# A helical minibinder against a Fasciola sulfotransferase family protein

Target sequence: MGRTGTVSLKAALETIYEAPCYHSLEIRQNRRVHILAWECLLKQLQADSNMKIPSEQIYSLLEGYHSSTGTLVSAFYRQLMDIYPEAKFILSVRESQSWIESLRATVLPKGGLKFPNEVHDEAFFGNMFLRINTTSFRCNLGANVDLDDDHALVSAFEHRIRTIENTIPADHLLVYRVEHGWKPLCEFLEVPVPNTPFPWLNTREEFIAEWNAVFEEVQ

Starting binder, 65 residues: SIPEARGRVINLLFRLERRGDRRLDRIIDRAQQRIYYASETMSDEGYEEVLEEVEEELEEELEEQ

The site was mostly helical, with target Val33, Leu36, Ala37, Phe124 and Met128 offering nonpolar surface among charged neighbours. Two binder helices lay against it. All structures and outcomes here were computed, and nothing was measured. Each variant was built on and compared with the template, the best design up to that point.

## The flanks of the two helices

The first variant was Leu13→Phe + Asp29→Asn. Binder Leu13 had grazed target Val33 and Leu36, while Asp29 formed a salt bridge with target Arg32. Predicted binding was reduced, and the complex could not be modelled reliably. Either the added bulk or the lost charge could have been responsible.

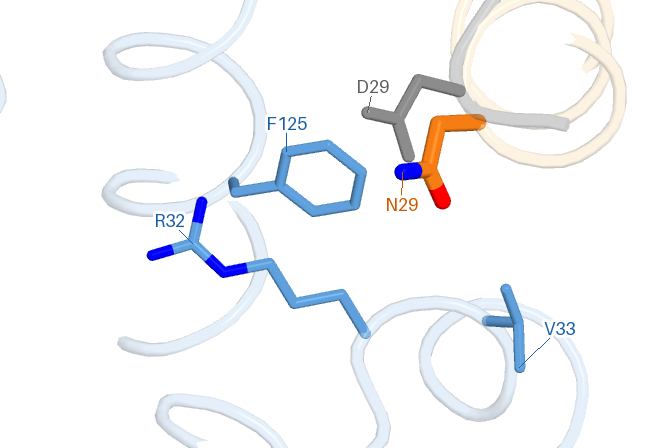
Asp29→Asn near target Arg32, Val33 and Phe125, with the old side chain gray, the new one orange and target residues blue. Here and below, any dashes link polar atoms that lie close in one sampled model; the discussion ignores those that don't recur across predictions.

Tyr37→Asn removed a binder ring that only brushed target Phe124. The swap was predicted to be neutral. Asparagine made marginal contact with target Val119, so the ring apparently contributed little in this template.

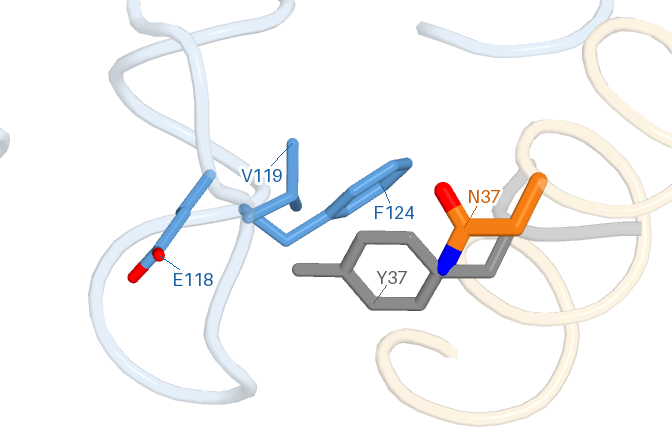
Tyr37→Asn near target Glu118, Val119 and Phe124.

Arg18→Asp + Asp29→Asn altered the binder's salt-bridge partners for target Glu63 and Arg32, respectively. Predicted affinity was lower, with no dependable binding mode. Losing both pairs and placing an acid near Glu63 were plausible costs, though they could not be separated.

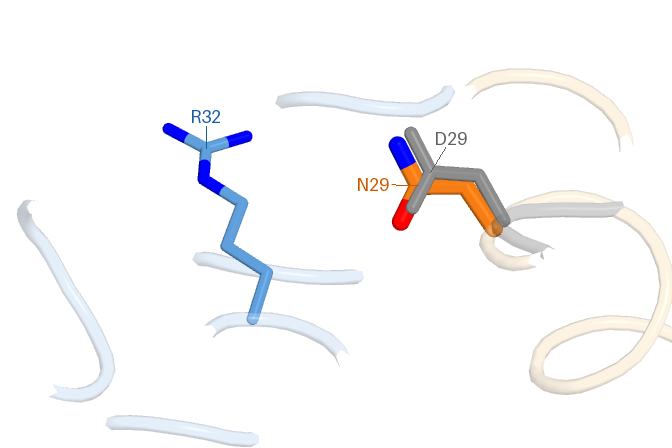
Asp29→Asn beside target Arg32.

## The surface around target Val33 and Leu36

Leu13→Lys put a charge where the binder had lightly touched target Val33 and Leu36. This was expected to reduce affinity sharply, and the binder's placement became uncertain. Such slight contacts hardly explained the loss, although lysine may have been poorly suited to these nonpolar neighbours.

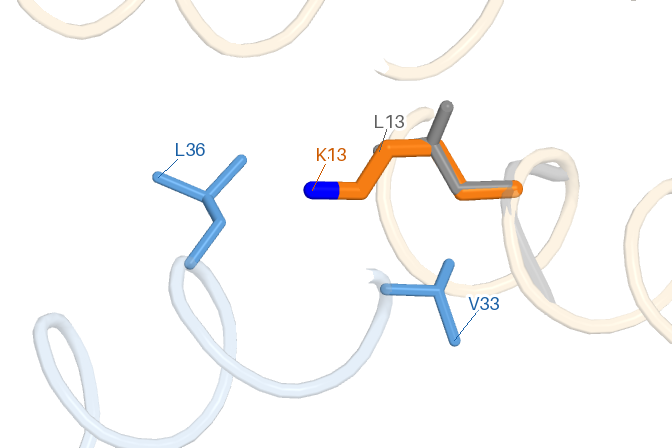
Leu13→Lys, overlaid on the earlier design's pose, with target Val33 and Leu36.

In Phe14→Leu + Ile35→Leu, the binder's original ring had spanned target Val33, His34, Ala37, Ser60 and Leu61, and its isoleucine had rested on target Leu36. The pair was predicted to be deleterious. No reliable complex emerged. Leucine may have covered the ring's broad patch poorly, but neither swap was tested alone.

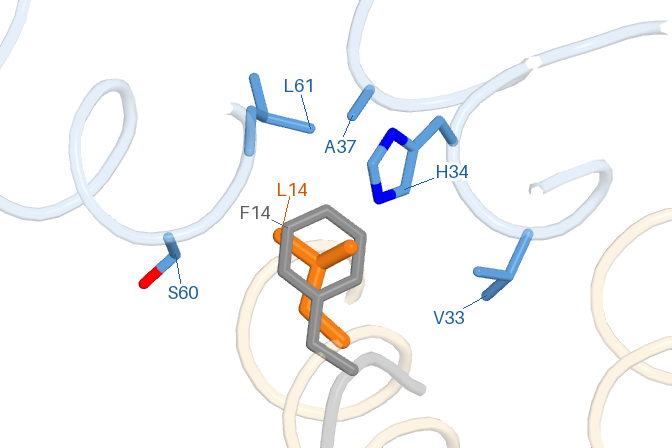
Phe14→Leu with target Val33, His34, Ala37, Ser60 and Leu61.

Gln32→Trp replaced a binder residue that hydrogen-bonded to the backbone of target Arg32 and Leu36 and lay against Val33, Leu36 and Phe124. The swap was expected to hurt. The binding mode became doubtful, perhaps because tryptophan was too large for this enclosed position.

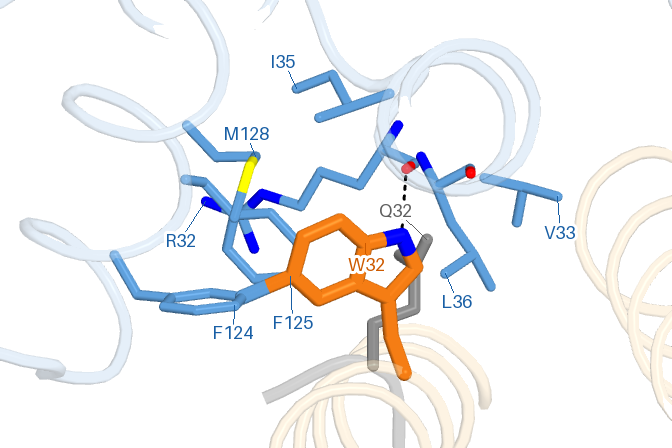
Gln32→Trp among target Arg32, Val33, Leu36, Phe124 and Met128.

Ile10→Val + Asp29→Val changed the binder's contact with target Leu36 and Ala37, along with its bridge to target Arg32. Predicted affinity was far lower, and no trustworthy arrangement was found. Shorter reach, lost charge and valine's weak preference for helices could each have contributed.

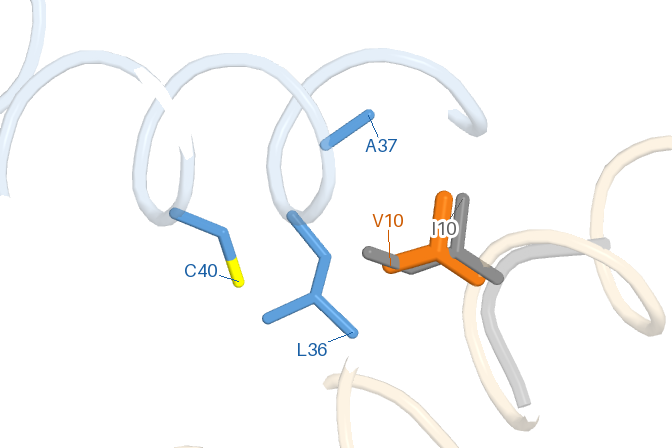
Ile10→Val with target Leu36, Ala37 and Cys40.

## Charged and polar surroundings

Gln33→Lys changed a binder residue lying against target Phe124. Predicted binding was improved, and this variant became the template. Lysine kept that contact and added a salt bridge to target Asp121, the likely source of the gain. Elsewhere, binder Tyr36 and Glu40 came close to target Glu39, the latter bringing like charges together.

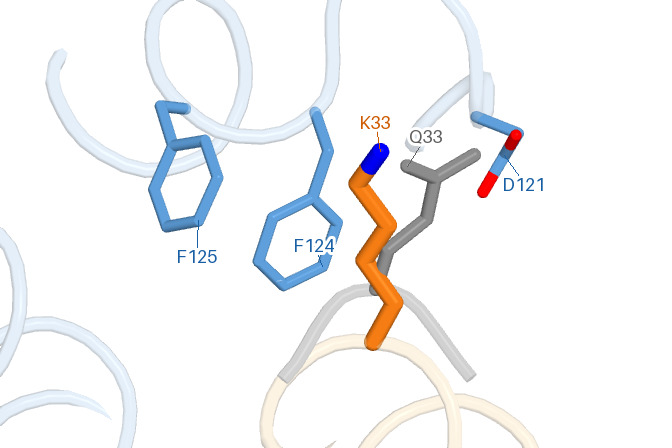
Gln33→Lys with target Asp121, Phe124 and Phe125.

Next came Ile35→Phe + Glu40→Arg. Binder Ile35 had touched target Leu36, and Glu40, though near target Glu39, now paired with target Lys43. The combination was expected to reduce affinity. Neither new residue held a stable contact, and the binder shifted. Its Arg6 gained a bridge to target Glu39, but its Gln32 lost a backbone hydrogen bond. A bulky ring or a positive charge facing Lys43 may have forced the move.

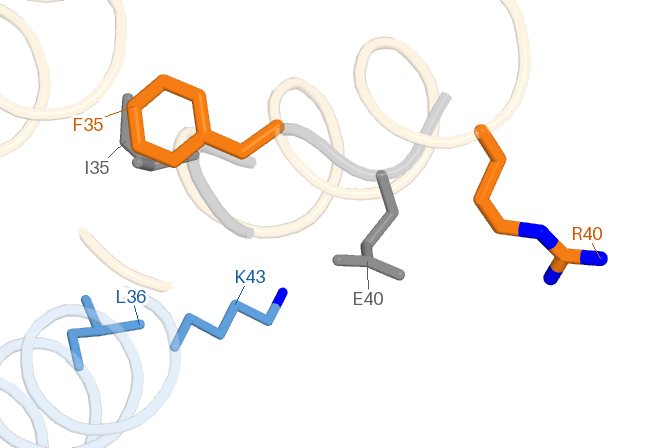
Ile35→Phe + Glu40→Arg with target Leu36 and Lys43.

Glu17→Gln neutralized a binder residue that bridged to target Arg31 and touched Val33. Predicted affinity was lower. The similarly sized glutamine retained only the Val33 contact, suggesting that the charge mattered.

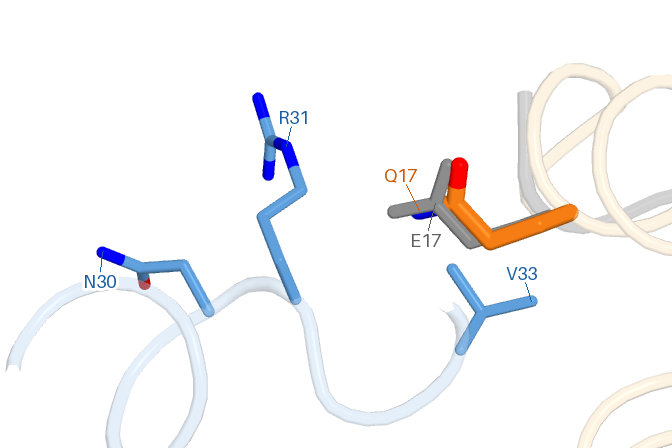
Glu17→Gln with target Asn30, Arg31 and Val33.

Phe14→Gly + Glu40→Gln removed the binder ring covering target Val33, His34, Ser60 and Leu61, plus the acid near target Glu39 and Lys43. This variant was predicted to be deleterious. Glycine scarcely reached Val33, and glutamine had no consistent partner. Lost packing, a more flexible helix and the missing salt bridge were all possible causes.

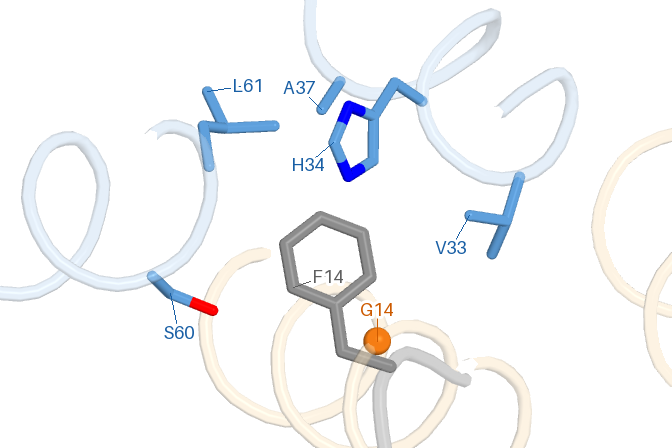
Phe14→Gly with target Val33, His34, Ala37, Ser60 and Leu61.

Asn11→Met altered a binder position with no persistent target contact. Predicted binding was essentially unchanged, and the template was kept. Methionine reached target Ser60, and binder Glu40 no longer sat close to target Glu39, but neither change appeared to count for much.

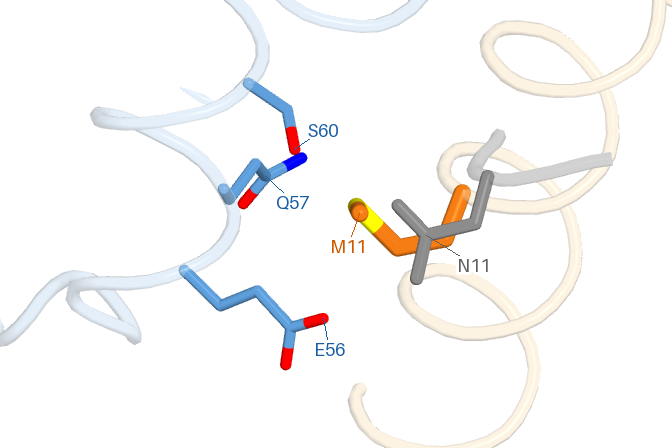
Asn11→Met near target Glu56, Gln57 and Ser60.

## Helix 2 and the target's Phe124 region

Tyr37→Asn was tried again in the Lys33 template, where the binder's tyrosine hydrogen-bonded to the backbone of target Val119 and Asp121 and lay against Asp121 and Phe124. The swap was expected to hurt greatly. Asparagine made no lasting contact. The once neutral swap had probably become costly because the ring now had interactions to lose.

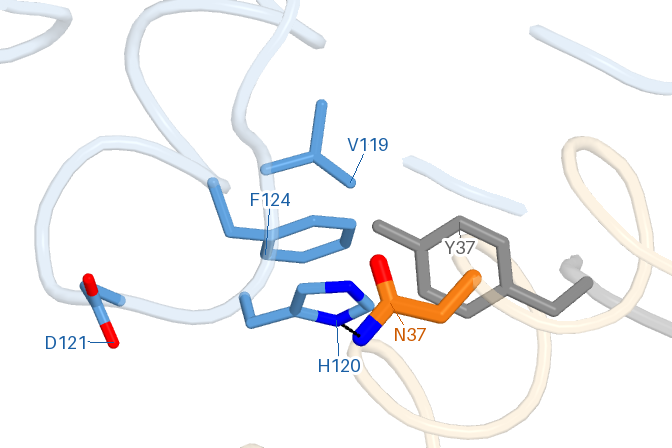
Tyr37→Asn with target Val119, His120, Asp121 and Phe124.

Gln32→Ile + Tyr36→His changed two binder residues. Gln32 had made its backbone hydrogen bonds while touching target Val33 and Leu36, and Tyr36 had contacted target Glu39, Val119, Phe124 and Met128. The pair was expected to enhance affinity and was carried forward. Isoleucine nestled among target Arg32, Val33, Leu36, Phe125 and Met128, while histidine hydrogen-bonded to Glu39 and stayed against Phe124 and Met128. Broader nonpolar packing may have outweighed the lost backbone bonds.

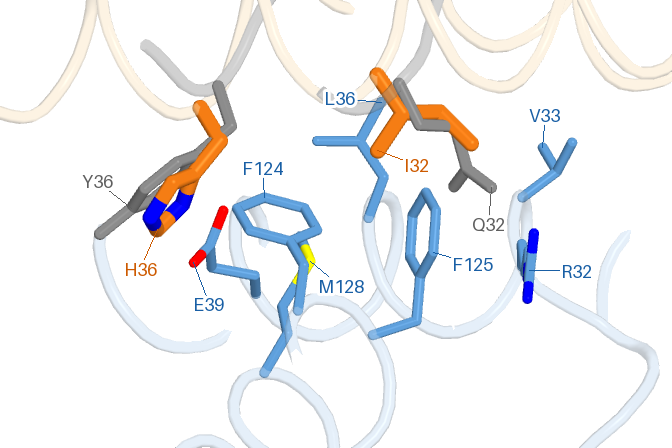
Gln32→Ile + Tyr36→His with target Arg32, Val33, Leu36, Glu39, Phe124, Phe125 and Met128.

His36→Tyr reverted the binder residue that bonded to target Glu39 and touched Phe124 and Met128. The reversion was predicted to be neutral, so histidine stayed. Tyrosine contacted all three and hydrogen-bonded to target Arg131 instead. Since either ring served, Ile32 probably accounted for the preceding gain.

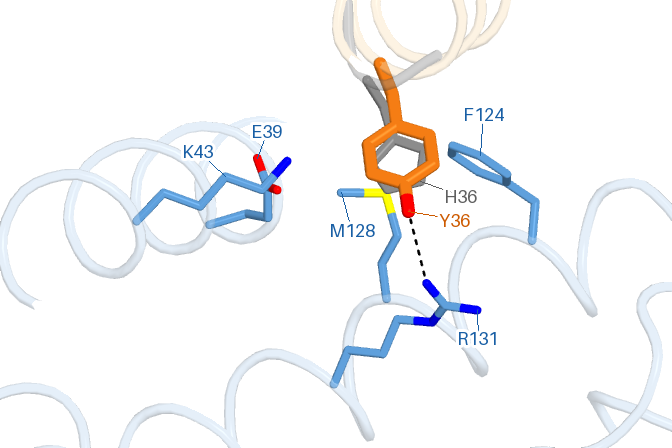
His36→Tyr with target Glu39, Lys43, Phe124, Met128 and Arg131.

Ile32→Met lengthened the binder side chain enclosed by target Arg32, Val33, Leu36, Phe125 and Met128. Predicted binding was greatly reduced. Methionine missed Met128, and binder His36 lost its bond to target Glu39. Together with the tryptophan result, this suggested that the pocket needed a compact shape as well as nonpolar character.

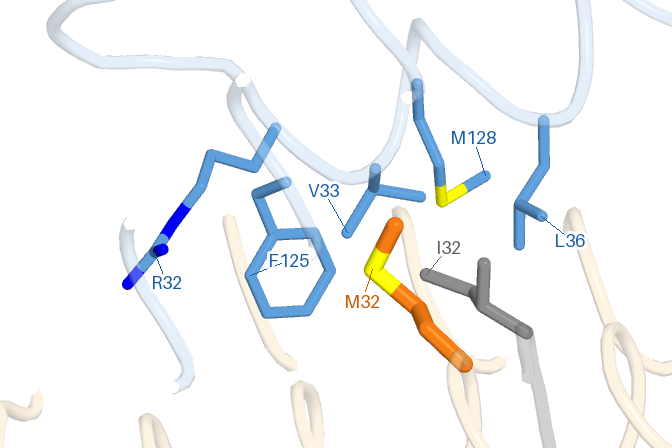
Ile32→Met with target Arg32, Val33, Leu36, Phe125 and Met128.

Lys33→Glu reversed the binder charge that paired with target Asp121 beside Phe124 and Phe125. The swap was expected to reduce affinity. Only the Phe124 contact remained. Lysine had now outperformed both glutamine and glutamate, consistent with Asp121 favoring a positive partner.

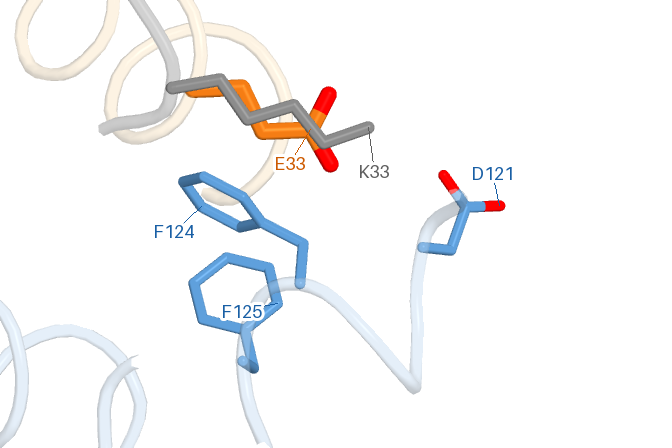
Lys33→Glu with target Asp121, Phe124 and Phe125.

## Helix 1 near target Cys40

Arg6→Gln replaced a binder residue resting on target Cys40. The swap was predicted to be beneficial and was kept. Glutamine preserved that contact and hydrogen-bonded to target Gln44, which binder Pro3 now also touched. The shorter, neutral side chain may have seated this end of the helix more closely.

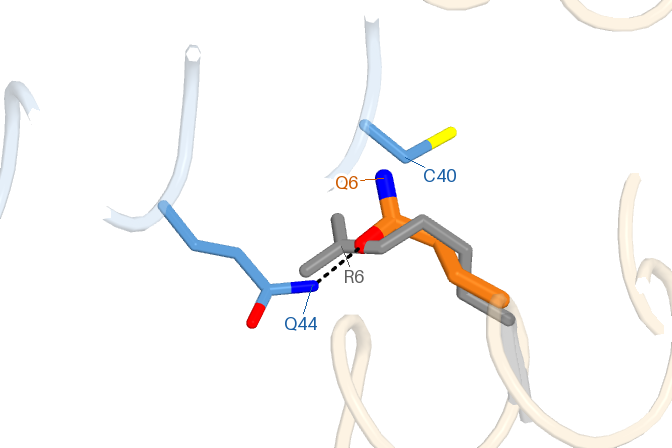
Arg6→Gln with target Cys40 and Gln44.

## What the target favors

The best design carried Arg6→Gln + Gln32→Ile + Gln33→Lys + Tyr36→His. Its predicted affinity was far higher than the starting binder's, and its interface was modelled with confidence.

Final sequence: SIPEAQGRVINLLFRLERRGDRRLDRIIDRAIKRIHYASETMSDEGYEEVLEEVEEELEEELEEQ

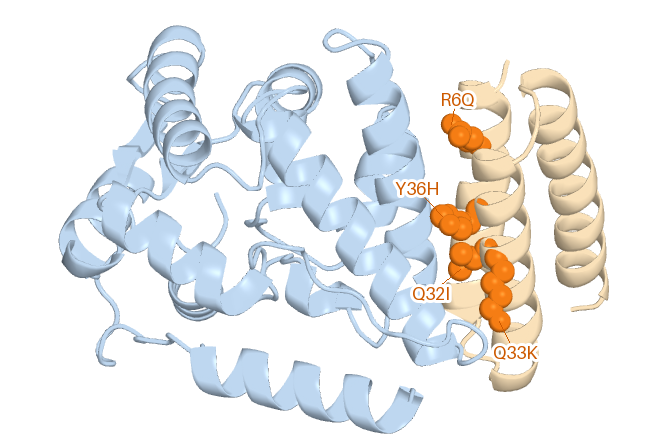
The final complex, with the target pale blue, the binder pale orange and side chains that differ from the start as orange spheres.

The predictions favored a closely fitted nonpolar center: compact, branched Ile32 on the binder between target Val33, Leu36, Phe125 and Met128, with histidine or tyrosine at binder position 36. Around it, they favored Lys33 facing target Asp121, Gln6 reaching target Gln44 and Tyr37 beside target Phe124. Binder Glu17 was preferred to glutamine, although its bridge to target Arg31 was absent from the final model.

Binder Ile10, Phe14 and Ile35 supplied further packing, while Arg18, Asp29 and Glu40 paired with target Glu63, Arg32 and Lys43. These were changed only in double swaps, all predicted to hurt, so their individual importance remained uncertain. On the binder, the predictions argued against lysine at 13, methionine or tryptophan at 32, an acid at 33, and shortening Tyr37 once it had engaged the target.